# A nanobody on the YdhR family protein from Brenneria: reading the interface mutant by mutant

## The surface and the starting binder

The target is a YdhR family protein from the bacterium Brenneria, and the site poses a mixed chemical problem. Greasy side chains form a patch on its helices, but acids and bases crowd around them. A binder has to bury the greasy part without leaving charges unpaired or placing like beside like.

The binder is a nanobody, a single antibody domain that makes contact mainly through three loops, CDR1, CDR2 and CDR3. Residues in both chains are numbered sequentially from the first one shown.

Target sequence: MAYLLQVTYRPSARQLGSTRAETFQLAQKINKIDGLIAKIWMSDPQAGLRGGTYLFDDRAHAEAWRDEVMRARTEEGATDMQAHIFEVLDDFTALTWNTPRSWVK

Starting nanobody: QVQLVESGGGLVQSGDSLRLSCTASGRTLGLNFMGWYRQAPGKRRELVADILRSGRAYYADSVKGRFTISRDNTKDTVYLQMNSLKPEDTAVYYCNAASLSLFIVYWGKGTQVTVSS

The two are predicted to dock like this:
Amino acid sequence: MAYLLQVTYRPSARQLGSTRAETFQLAQKINKIDGLIAKIWMSDPQAGLRGGTYLFDDRAHAEAWRDEVMRARTEEGATDMQAHIFEVLDDFTALTWNTPRSWVK
Amino acid sequence: QVQLVESGGGLVQSGDSLRLSCTASGRTLGLNFMGWYRQAPGKRRELVADILRSGRAYYADSVKGRFTISRDNTKDTVYLQMNSLKPEDTAVYYCNAASLSLFIVYWGKGTQVTVSS
Repeated sequence: MAYLLQVTYRPSARQLGSTRAETFQLAQKINKIDGLIAKIWMSDPQAGLRGGTYLFDDRAHAEAWRDEVMRARTEEGATDMQAHIFEVLDDFTALTWNTPRSWVK
Repeated sequence: QVQLVESGGGLVQSGDSLRLSCTASGRTLGLNFMGWYRQAPGKRRELVADILRSGRAYYADSVKGRFTISRDNTKDTVYLQMNSLKPEDTAVYYCNAASLSLFIVYWGKGTQVTVSS
């Protein structure tokens, strides 16, 4: 059974300063965390929001990562932080799962 | 700003052990990953081991069972215990730290490890 962790926050000015190369290195590290199936990286610069939607293989892995992310974001001054864990409804999700063509090849 | 200082490198014989350490100083709040990469002559830099602030560790396949990473969050220090060293472990070992929240990555200057047969 899969679990979804959704995190959104309003980044501090300091949090907006990363380079593309550093972001790729961090993504490679995140790709190795326990139980991670996928991460959807999310940004809405017009609304001043960032986030990530993570798919995990079990709830304990999702909870562990939530705790790490929430502590880190708070320590660096992010505001309006929200984190929610959902059980994935596997049958409906599988029926409606399509990979964006731009992610293939 | 964060500075990473490695120590513990050297010349050893095949089968020996070494322990590397790396201390972070400066504004070290939010260093979620600390770890080690290595680069052998003529090769790309590769991950050796990473460790989260929680203590959860990740290893390259080539070092699993031989190397152990640990960290002391009170000292902002990461350690790499390298057992059963082989000549193919010869490389410059770089300390690395990353902030998950700032998307910033820091690198040390590296320490040489040489394993003779």

The target's greasy patch centers on L26, I30, W65 and V69. Around it lie the bases R14, K29, K32, R71 and R73 and the acids E22, E68, E75 and E76. In the starting pose, binder F33 and L100 cover the patch, while binder D50 pairs with K29.

Both the structures and the verdicts here come from computation; nothing was measured. Each mutant is compared with the reference, the best design so far, which at first is the starting nanobody.

## The D34 loop, the R14 corner and R71

Is the R56N/L102T mutant, with one replacement in CDR2 and one in CDR3, a poorer binder of the target than the reference?

Prediction: No, it is a better binder, and it becomes the reference. R56 forms a salt bridge with the target's D34, whereas N56 hardly reaches it. L102 lies against the target's R14, Q15 and E76; T102 keeps R14 and E76. Binder F33 also gains contact with I30. Losing a charge pair would not suggest a gain, so the contacts leave this result largely unexplained, and neither replacement can be credited alone.

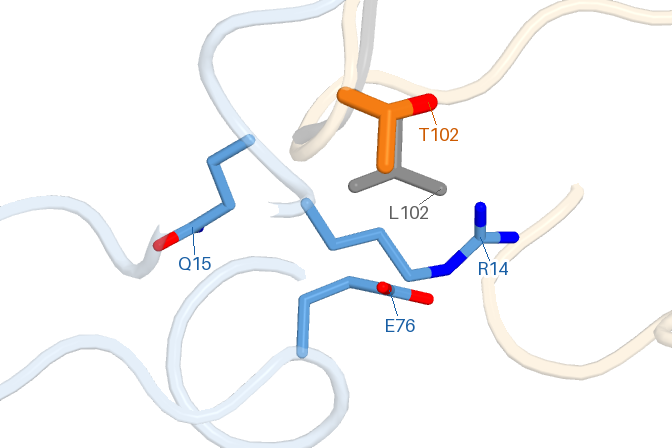
Close-up of L102T near the target's R14, Q15 and E76, with the old side chain gray, the new one orange and the target's residues blue. These views use one predicted model apiece and draw its polar contacts as dashes; the description keeps to bonds found in a majority of the models.

True or false: with L100Y/F103E, both in CDR3, the binder no longer binds the target as well as the reference.

Prediction: False; it binds about equally well, and the reference stays as it was. L100 sits on L26, I30, W65 and V69 of the target. Y100 keeps W65 and V69 and adds a hydrogen bond to the target's Y54. F103 packs against T23, L26 and W41; E103 keeps L26, forms hydrogen bonds to Q15 and T23, and pairs with R50. The new polar and charged contacts probably offset the lost greasy ones.

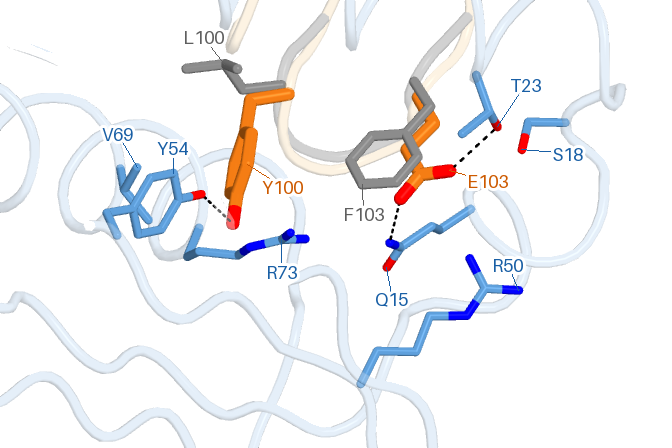
Close-up of L100Y and F103E, with the target's Q15, T23, R50, Y54 and V69 among the residues drawn.

Does R53Y, a single replacement in CDR2, sacrifice binding strength?

Prediction: No, strength improves, and Y53 joins the reference. R53 sits near the target's R71, positive beside positive. Y53 instead rests on R71, and its backbone hydrogen-bonds to E68. Nearby, binder N32 and S54 gain hydrogen bonds to E68 as well. The likely reason is that an uncharged aromatic ring suits R71 better than a second positive charge does.

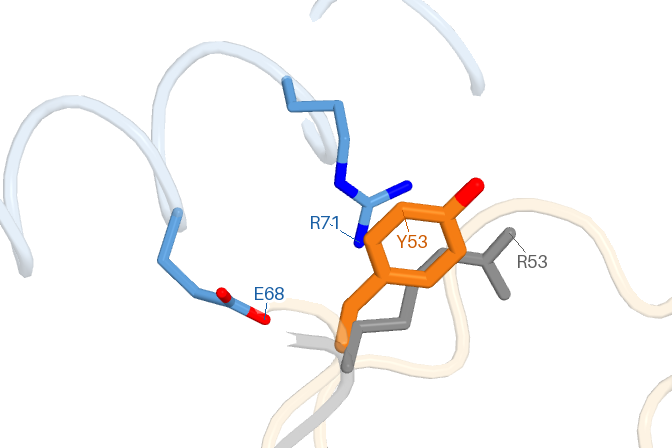
Close-up of R53Y beside the target's E68 and R71.

## The greasy patch and its charged border

What is the expected binding outcome of A98Y/S101E, both in CDR3?

Prediction: Probably much diminished binding; the reference is kept. A98 touches K29. Y98 reaches further, onto Q25 and L26, and its side chain hydrogen-bonds to the backbone of E22 and L26. S101 hydrogen-bonds to the backbone of A72, while E101 does so to that of R73 and still lies against E76. Meanwhile, binder F33 loses L26 and I30. One plausible cost is the new acid beside the acidic E76, though the two replacements are not separated.

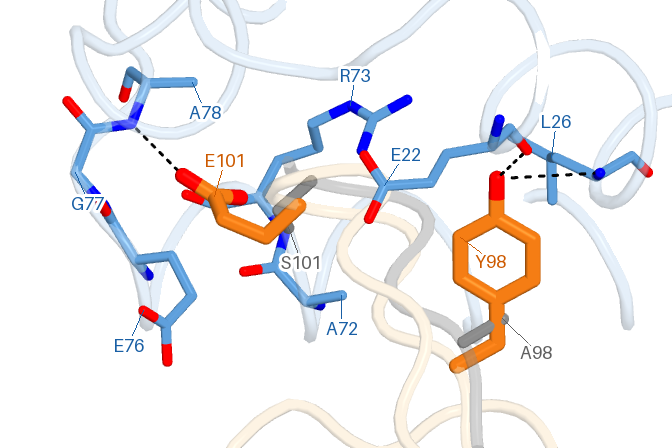
Close-up of S101E and A98Y, with the target's E22, L26, A72, R73 and E76 among the residues drawn.

Does F33P, in CDR1, leave binding intact?

Prediction: No, it impairs binding badly, and F33 stays in the reference. F33 lies in the middle of the greasy patch, touching L26, K29, I30, I33 and W65 of the target. With P33, the model does not settle on a reliable placement, so its contacts cannot be read. Proline is smaller and has no aromatic ring, so it probably cannot cover the same surface.

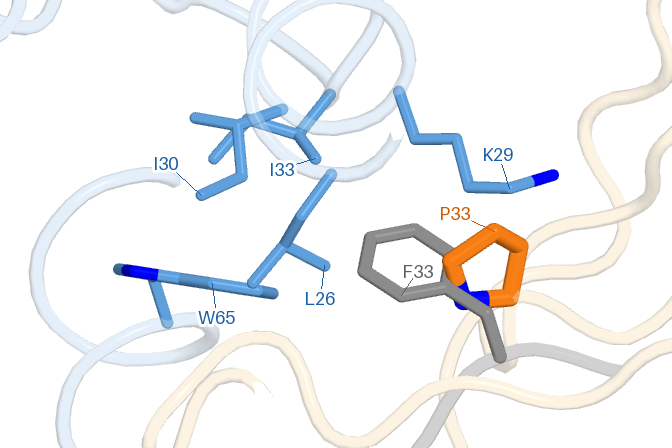
Close-up of F33P over the target's L26, K29, I30, I33 and W65.

Is the N32P/S101E/T102F mutant, which changes CDR1 once and CDR3 twice, a poorer binder of the target than the reference?

Prediction: Yes, a far poorer binder, so the reference stands. In the reference, the N32 side chain hydrogen-bonds to E68, S101 reaches the backbone of A72, and T102 touches R14 and Q15. None of the three new side chains is placed with confidence. Proline's side chain cannot form the hydrogen bonds that N32 makes, which may be part of the loss; the shares of the other two are unknown.

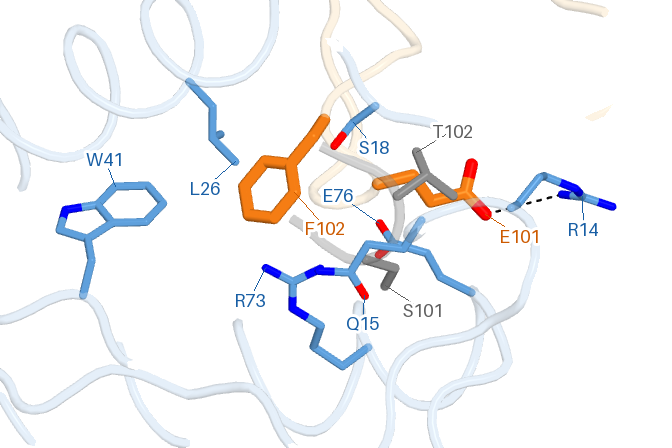
Close-up of S101E and T102F, with the target's R14, Q15, R73 and E76 among the residues drawn.

## E68, K29 and K32

True or false: with N32R in CDR1, the binder no longer binds the target as well as the reference.

Prediction: True, it binds less well, and N32 is retained. N32 hydrogen-bonds to E68, both to its side chain and to its backbone. R32 forms a salt bridge with E68 instead, but it also lies against R71 and A72. Binder Y53 loses its contact with R71. The salt bridge probably does not pay for setting one positive charge beside another.

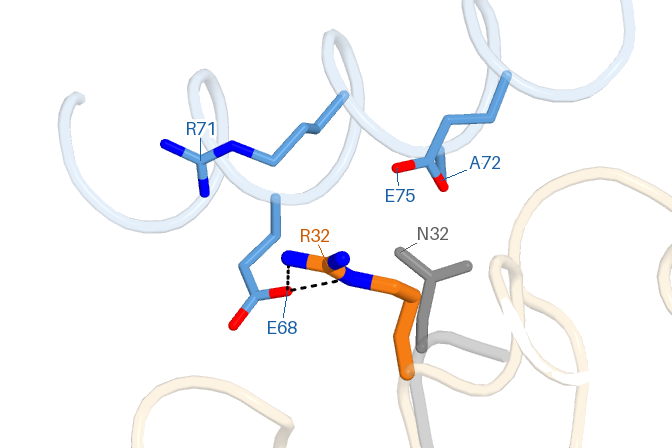
Close-up of N32R near the target's E68, R71, A72 and E75.

Does N32V/S54T/V105F, with one replacement in each CDR, sacrifice binding strength?

Prediction: Yes, a large share of it is sacrificed; the reference does not change. V32 touches W65 and E68 but gives up N32's hydrogen bonds to E68. T54 keeps the hydrogen bonds of S54. V105 packs on E22 and Q25, with a backbone hydrogen bond to E22; F105 loses that bond and shifts toward Q25, L26 and K29. Valine's inability to hydrogen-bond through its side chain may contribute, but the three replacements arrive together.

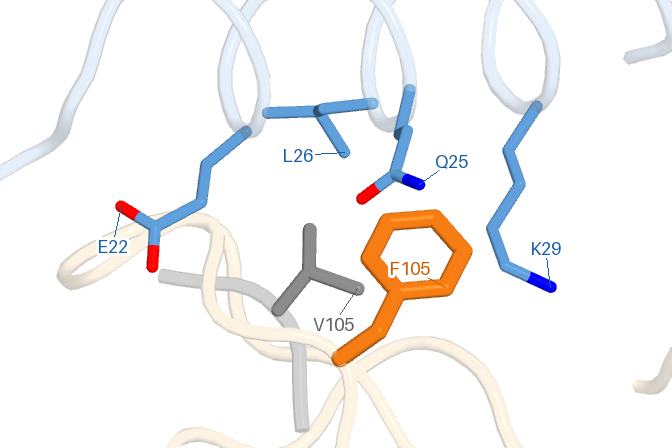
Close-up of V105F near the target's E22, Q25, L26 and K29.

What is the expected binding outcome of Y58N, in CDR2?

Prediction: Probably diminished binding, so Y58 remains in the reference. Both the old and the new side chain rest on the target's K32, and no other contact is seen to change. Asparagine is smaller and lacks the aromatic ring, so it probably covers K32 less well.

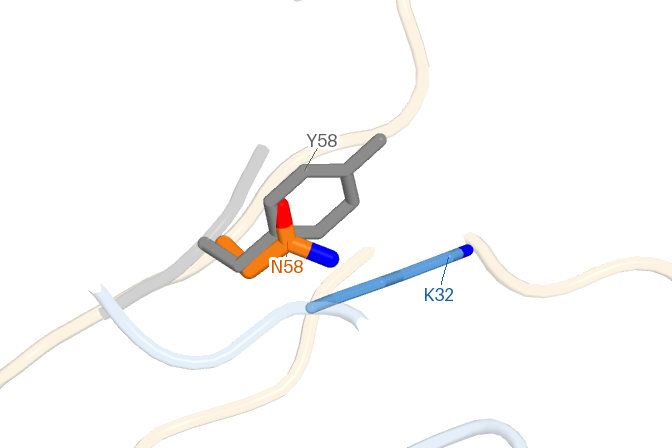
Close-up of Y58N at the target's K32.

Does D50S/T102R, one replacement in CDR2 and one in CDR3, leave binding intact?

Prediction: No, it impairs binding severely, and neither replacement is kept. D50 forms a salt bridge with K29, and T102 touches R14 and Q15. Neither new side chain is confidently placed. Serine has no charge with which to replace the salt bridge, a probable part of the loss, although T102R may contribute too.

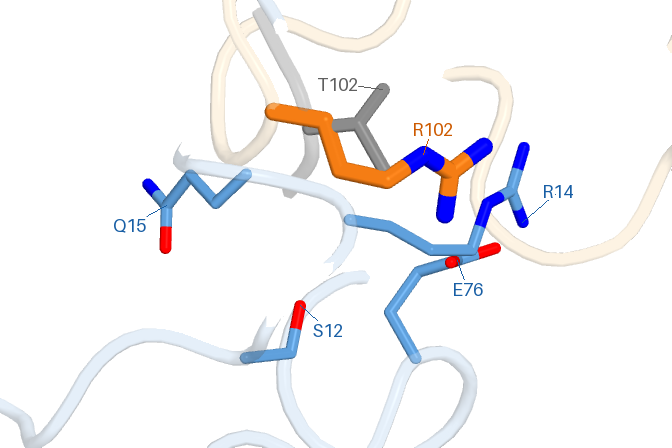
Close-up of T102R laid onto the earlier design's pose, with the target's S12, R14, Q15 and E76.

## The helix edge at A72, R73 and E76

Is the Y53R/S101A/T102L mutant, changed once in CDR2 and twice in CDR3, a poorer binder of the target than the reference?

Prediction: Yes, a poorer binder; the reference holds. R53 hardly touches E68 and loses Y53's contact with R71, while binder N32 and S54 lose hydrogen bonds to E68. A101 still lies on A72 and E76 but lacks the hydrogen bonds of S101. L102 keeps R14 and Q15 and adds E76. Returning a positive charge near R71 is a likely cost, though the mixture does not isolate it.

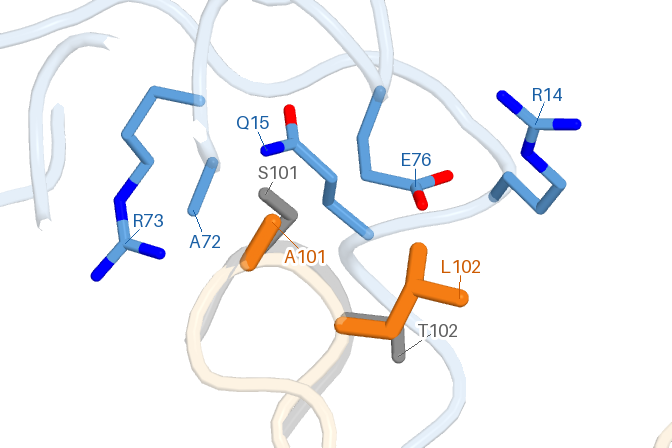
Close-up of S101A and T102L, with the target's R14, Q15, A72, R73 and E76.

True or false: with S101Y in CDR3, the binder no longer binds the target as well as the reference.

Prediction: False; it binds better now, and Y101 enters the reference. S101 makes hydrogen bonds to Q15 and to the backbone of A72, and touches A72 and E76. Y101 gives up those hydrogen bonds in this pose and spreads over R73, E76 and A78. The larger aromatic side chain probably gains more from coverage than the small serine did from its polar contacts.

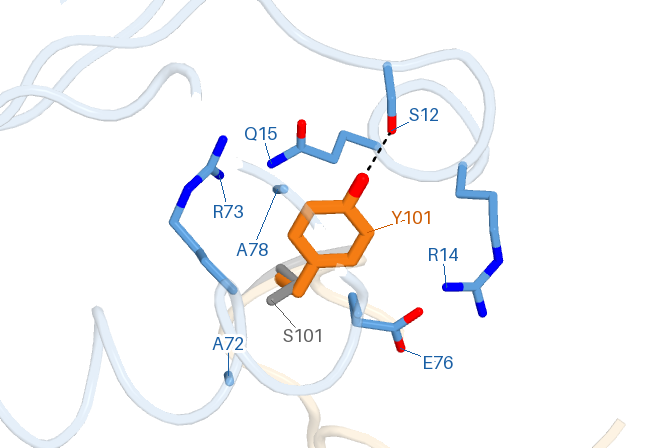
Close-up of S101Y, with the target's Q15, A72, R73, E76 and A78 among the residues drawn.

Does G30P/S99D/F103Y, changing CDR1 once and CDR3 twice, sacrifice binding strength?

Prediction: Yes, a great deal is sacrificed, and the reference is untouched. The backbone of G30 hydrogen-bonds to E75, a contact P30 does not hold. S99 grazes L26; D99 has no steady contact. Y103 keeps F103's place on L26 and W41 and adds a hydrogen bond to Y9, so its own contacts do not account for the loss. A charged aspartate near greasy L26 may be unfavorable, but the blame cannot be divided.

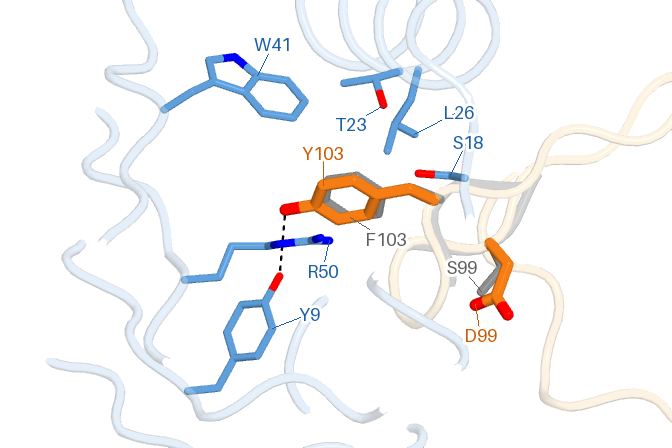
Close-up of F103Y and S99D, with the target's Y9, L26, W41 and R50 among the residues drawn.

## From the D34 loop across the patch to E22 and R71

What is the expected binding outcome of N56Y/L100I/I104H, with one replacement in CDR2 and two in CDR3?

Prediction: Probably improved binding, and all three replacements enter the reference. N56 hydrogen-bonds to D34; Y56 packs on I33 and D34. I100 covers the same L26, I30, W65 and V69 as L100. I104 touches only S18, whereas H104 also packs on E22 and hydrogen-bonds to it and to the backbone of R14. Histidine's polar ring plausibly suits this edge better than isoleucine, but the gain belongs to the trio.

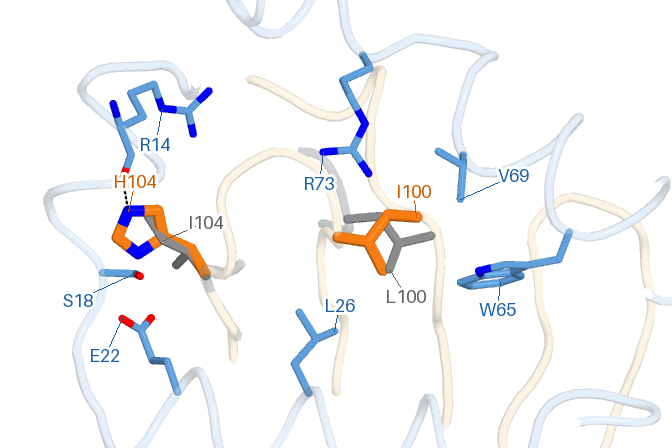
Close-up of L100I and I104H, with the target's R14, S18, E22, L26 and W65 among the residues drawn.

Does Y58N/I100L/V105D, one replacement in CDR2 and two in CDR3, leave binding intact?

Prediction: No, it impairs binding heavily, and the reference is kept. N58 hardly touches K32 and loses Y58's hydrogen bond to the backbone of K29. L100 covers the same greasy residues as I100. D105 pairs with K29, but binder D50 loses its own salt bridge there. D105 also sits against E22, and acid beside acid is a probable cost; the contributions remain entangled.

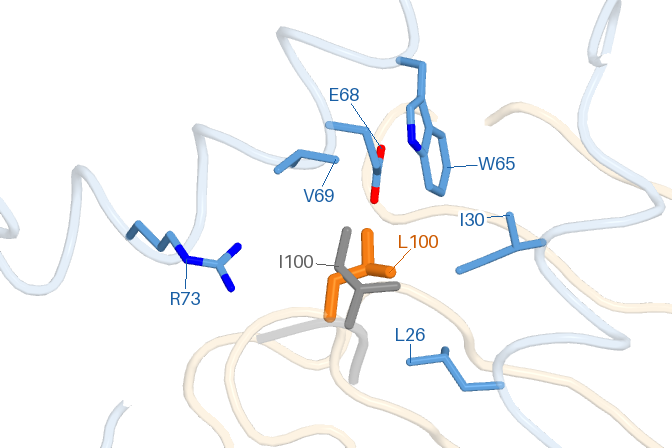
Close-up of I100L, with the target's L26, I30, W65, V69 and R73 among the residues drawn.

Is the L29Q/N32Y mutant, with both replacements in CDR1, a poorer binder of the target than the reference?

Prediction: Yes, a far poorer binder, so neither replacement is adopted. L29 packs on A72 and E75, with a backbone hydrogen bond to R71; Q29 has no steady contact. Y32 rests on W65 and E68 but loses N32's hydrogen bond to E68. Polar glutamine is probably a weaker partner for A72 than leucine is, though Y32 may share the blame.

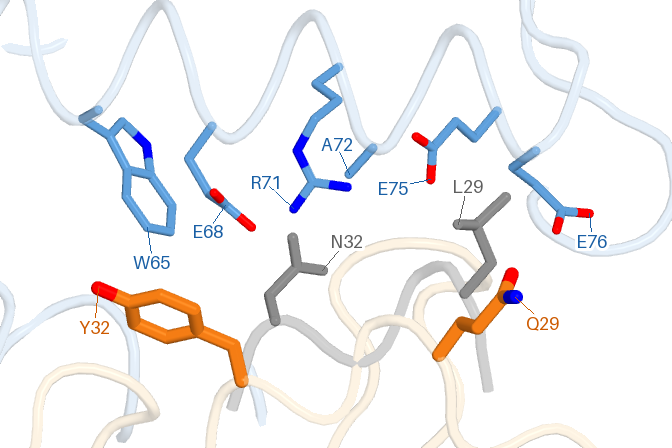
Close-up of L29Q and N32Y, with the target's W65, E68, R71, A72 and E75 among the residues drawn.

## The whole interface

The best design overall is the reference after N56Y/L100I/I104H. Relative to the starting nanobody it carries R53Y, R56Y, L100I, S101Y, L102T and I104H, and it is predicted to be a far better binder.

Final nanobody: QVQLVESGGGLVQSGDSLRLSCTASGRTLGLNFMGWYRQAPGKRRELVADILYSGYAYYADSVKGRFTISRDNTKDTVYLQMNSLKPEDTAVYYCNAASIYTFHVYWGKGTQVTVSS

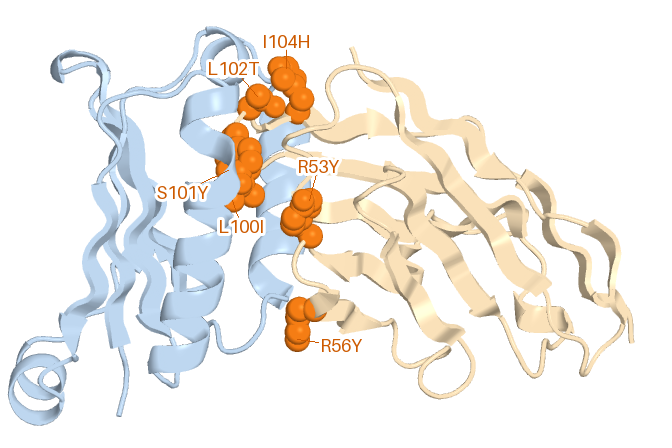
The whole final complex, with the target pale blue, the binder pale orange and the side chains that differ from the start shown as orange spheres.

## What this target wants from a binder

The predictions favor a greasy center. F33 should remain a large aromatic rather than proline. Position 100 suits leucine or isoleucine; tyrosine there holds its own only alongside F103E, so neither change is settled by itself.

Around that center, they favor aromatic side chains that lie over charged neighbors. Y53 on R71, Y58 on K32 and Y101 along R73 and E76 each have support from a mutant changed at that position alone. Y56 and H104 belong to the best design, but their separate worth is untested.

Polar positions need a careful match. N32 fits E68, and arginine is predicted to be worse there; proline, valine and tyrosine appear only in losing mixtures. D50 is best kept opposite K29, and V105 beside E22, though the evidence for both comes from combined changes. T102 seems a sensible choice near R14, with the same doubt.

What to avoid, above all, is like charge against like: arginine near R71, and probably glutamate at 101 beside E76 or aspartate at 105 beside E22. A new salt bridge is not enough by itself, as N32R shows, and losing one need not be fatal, as R56N/L102T suggests.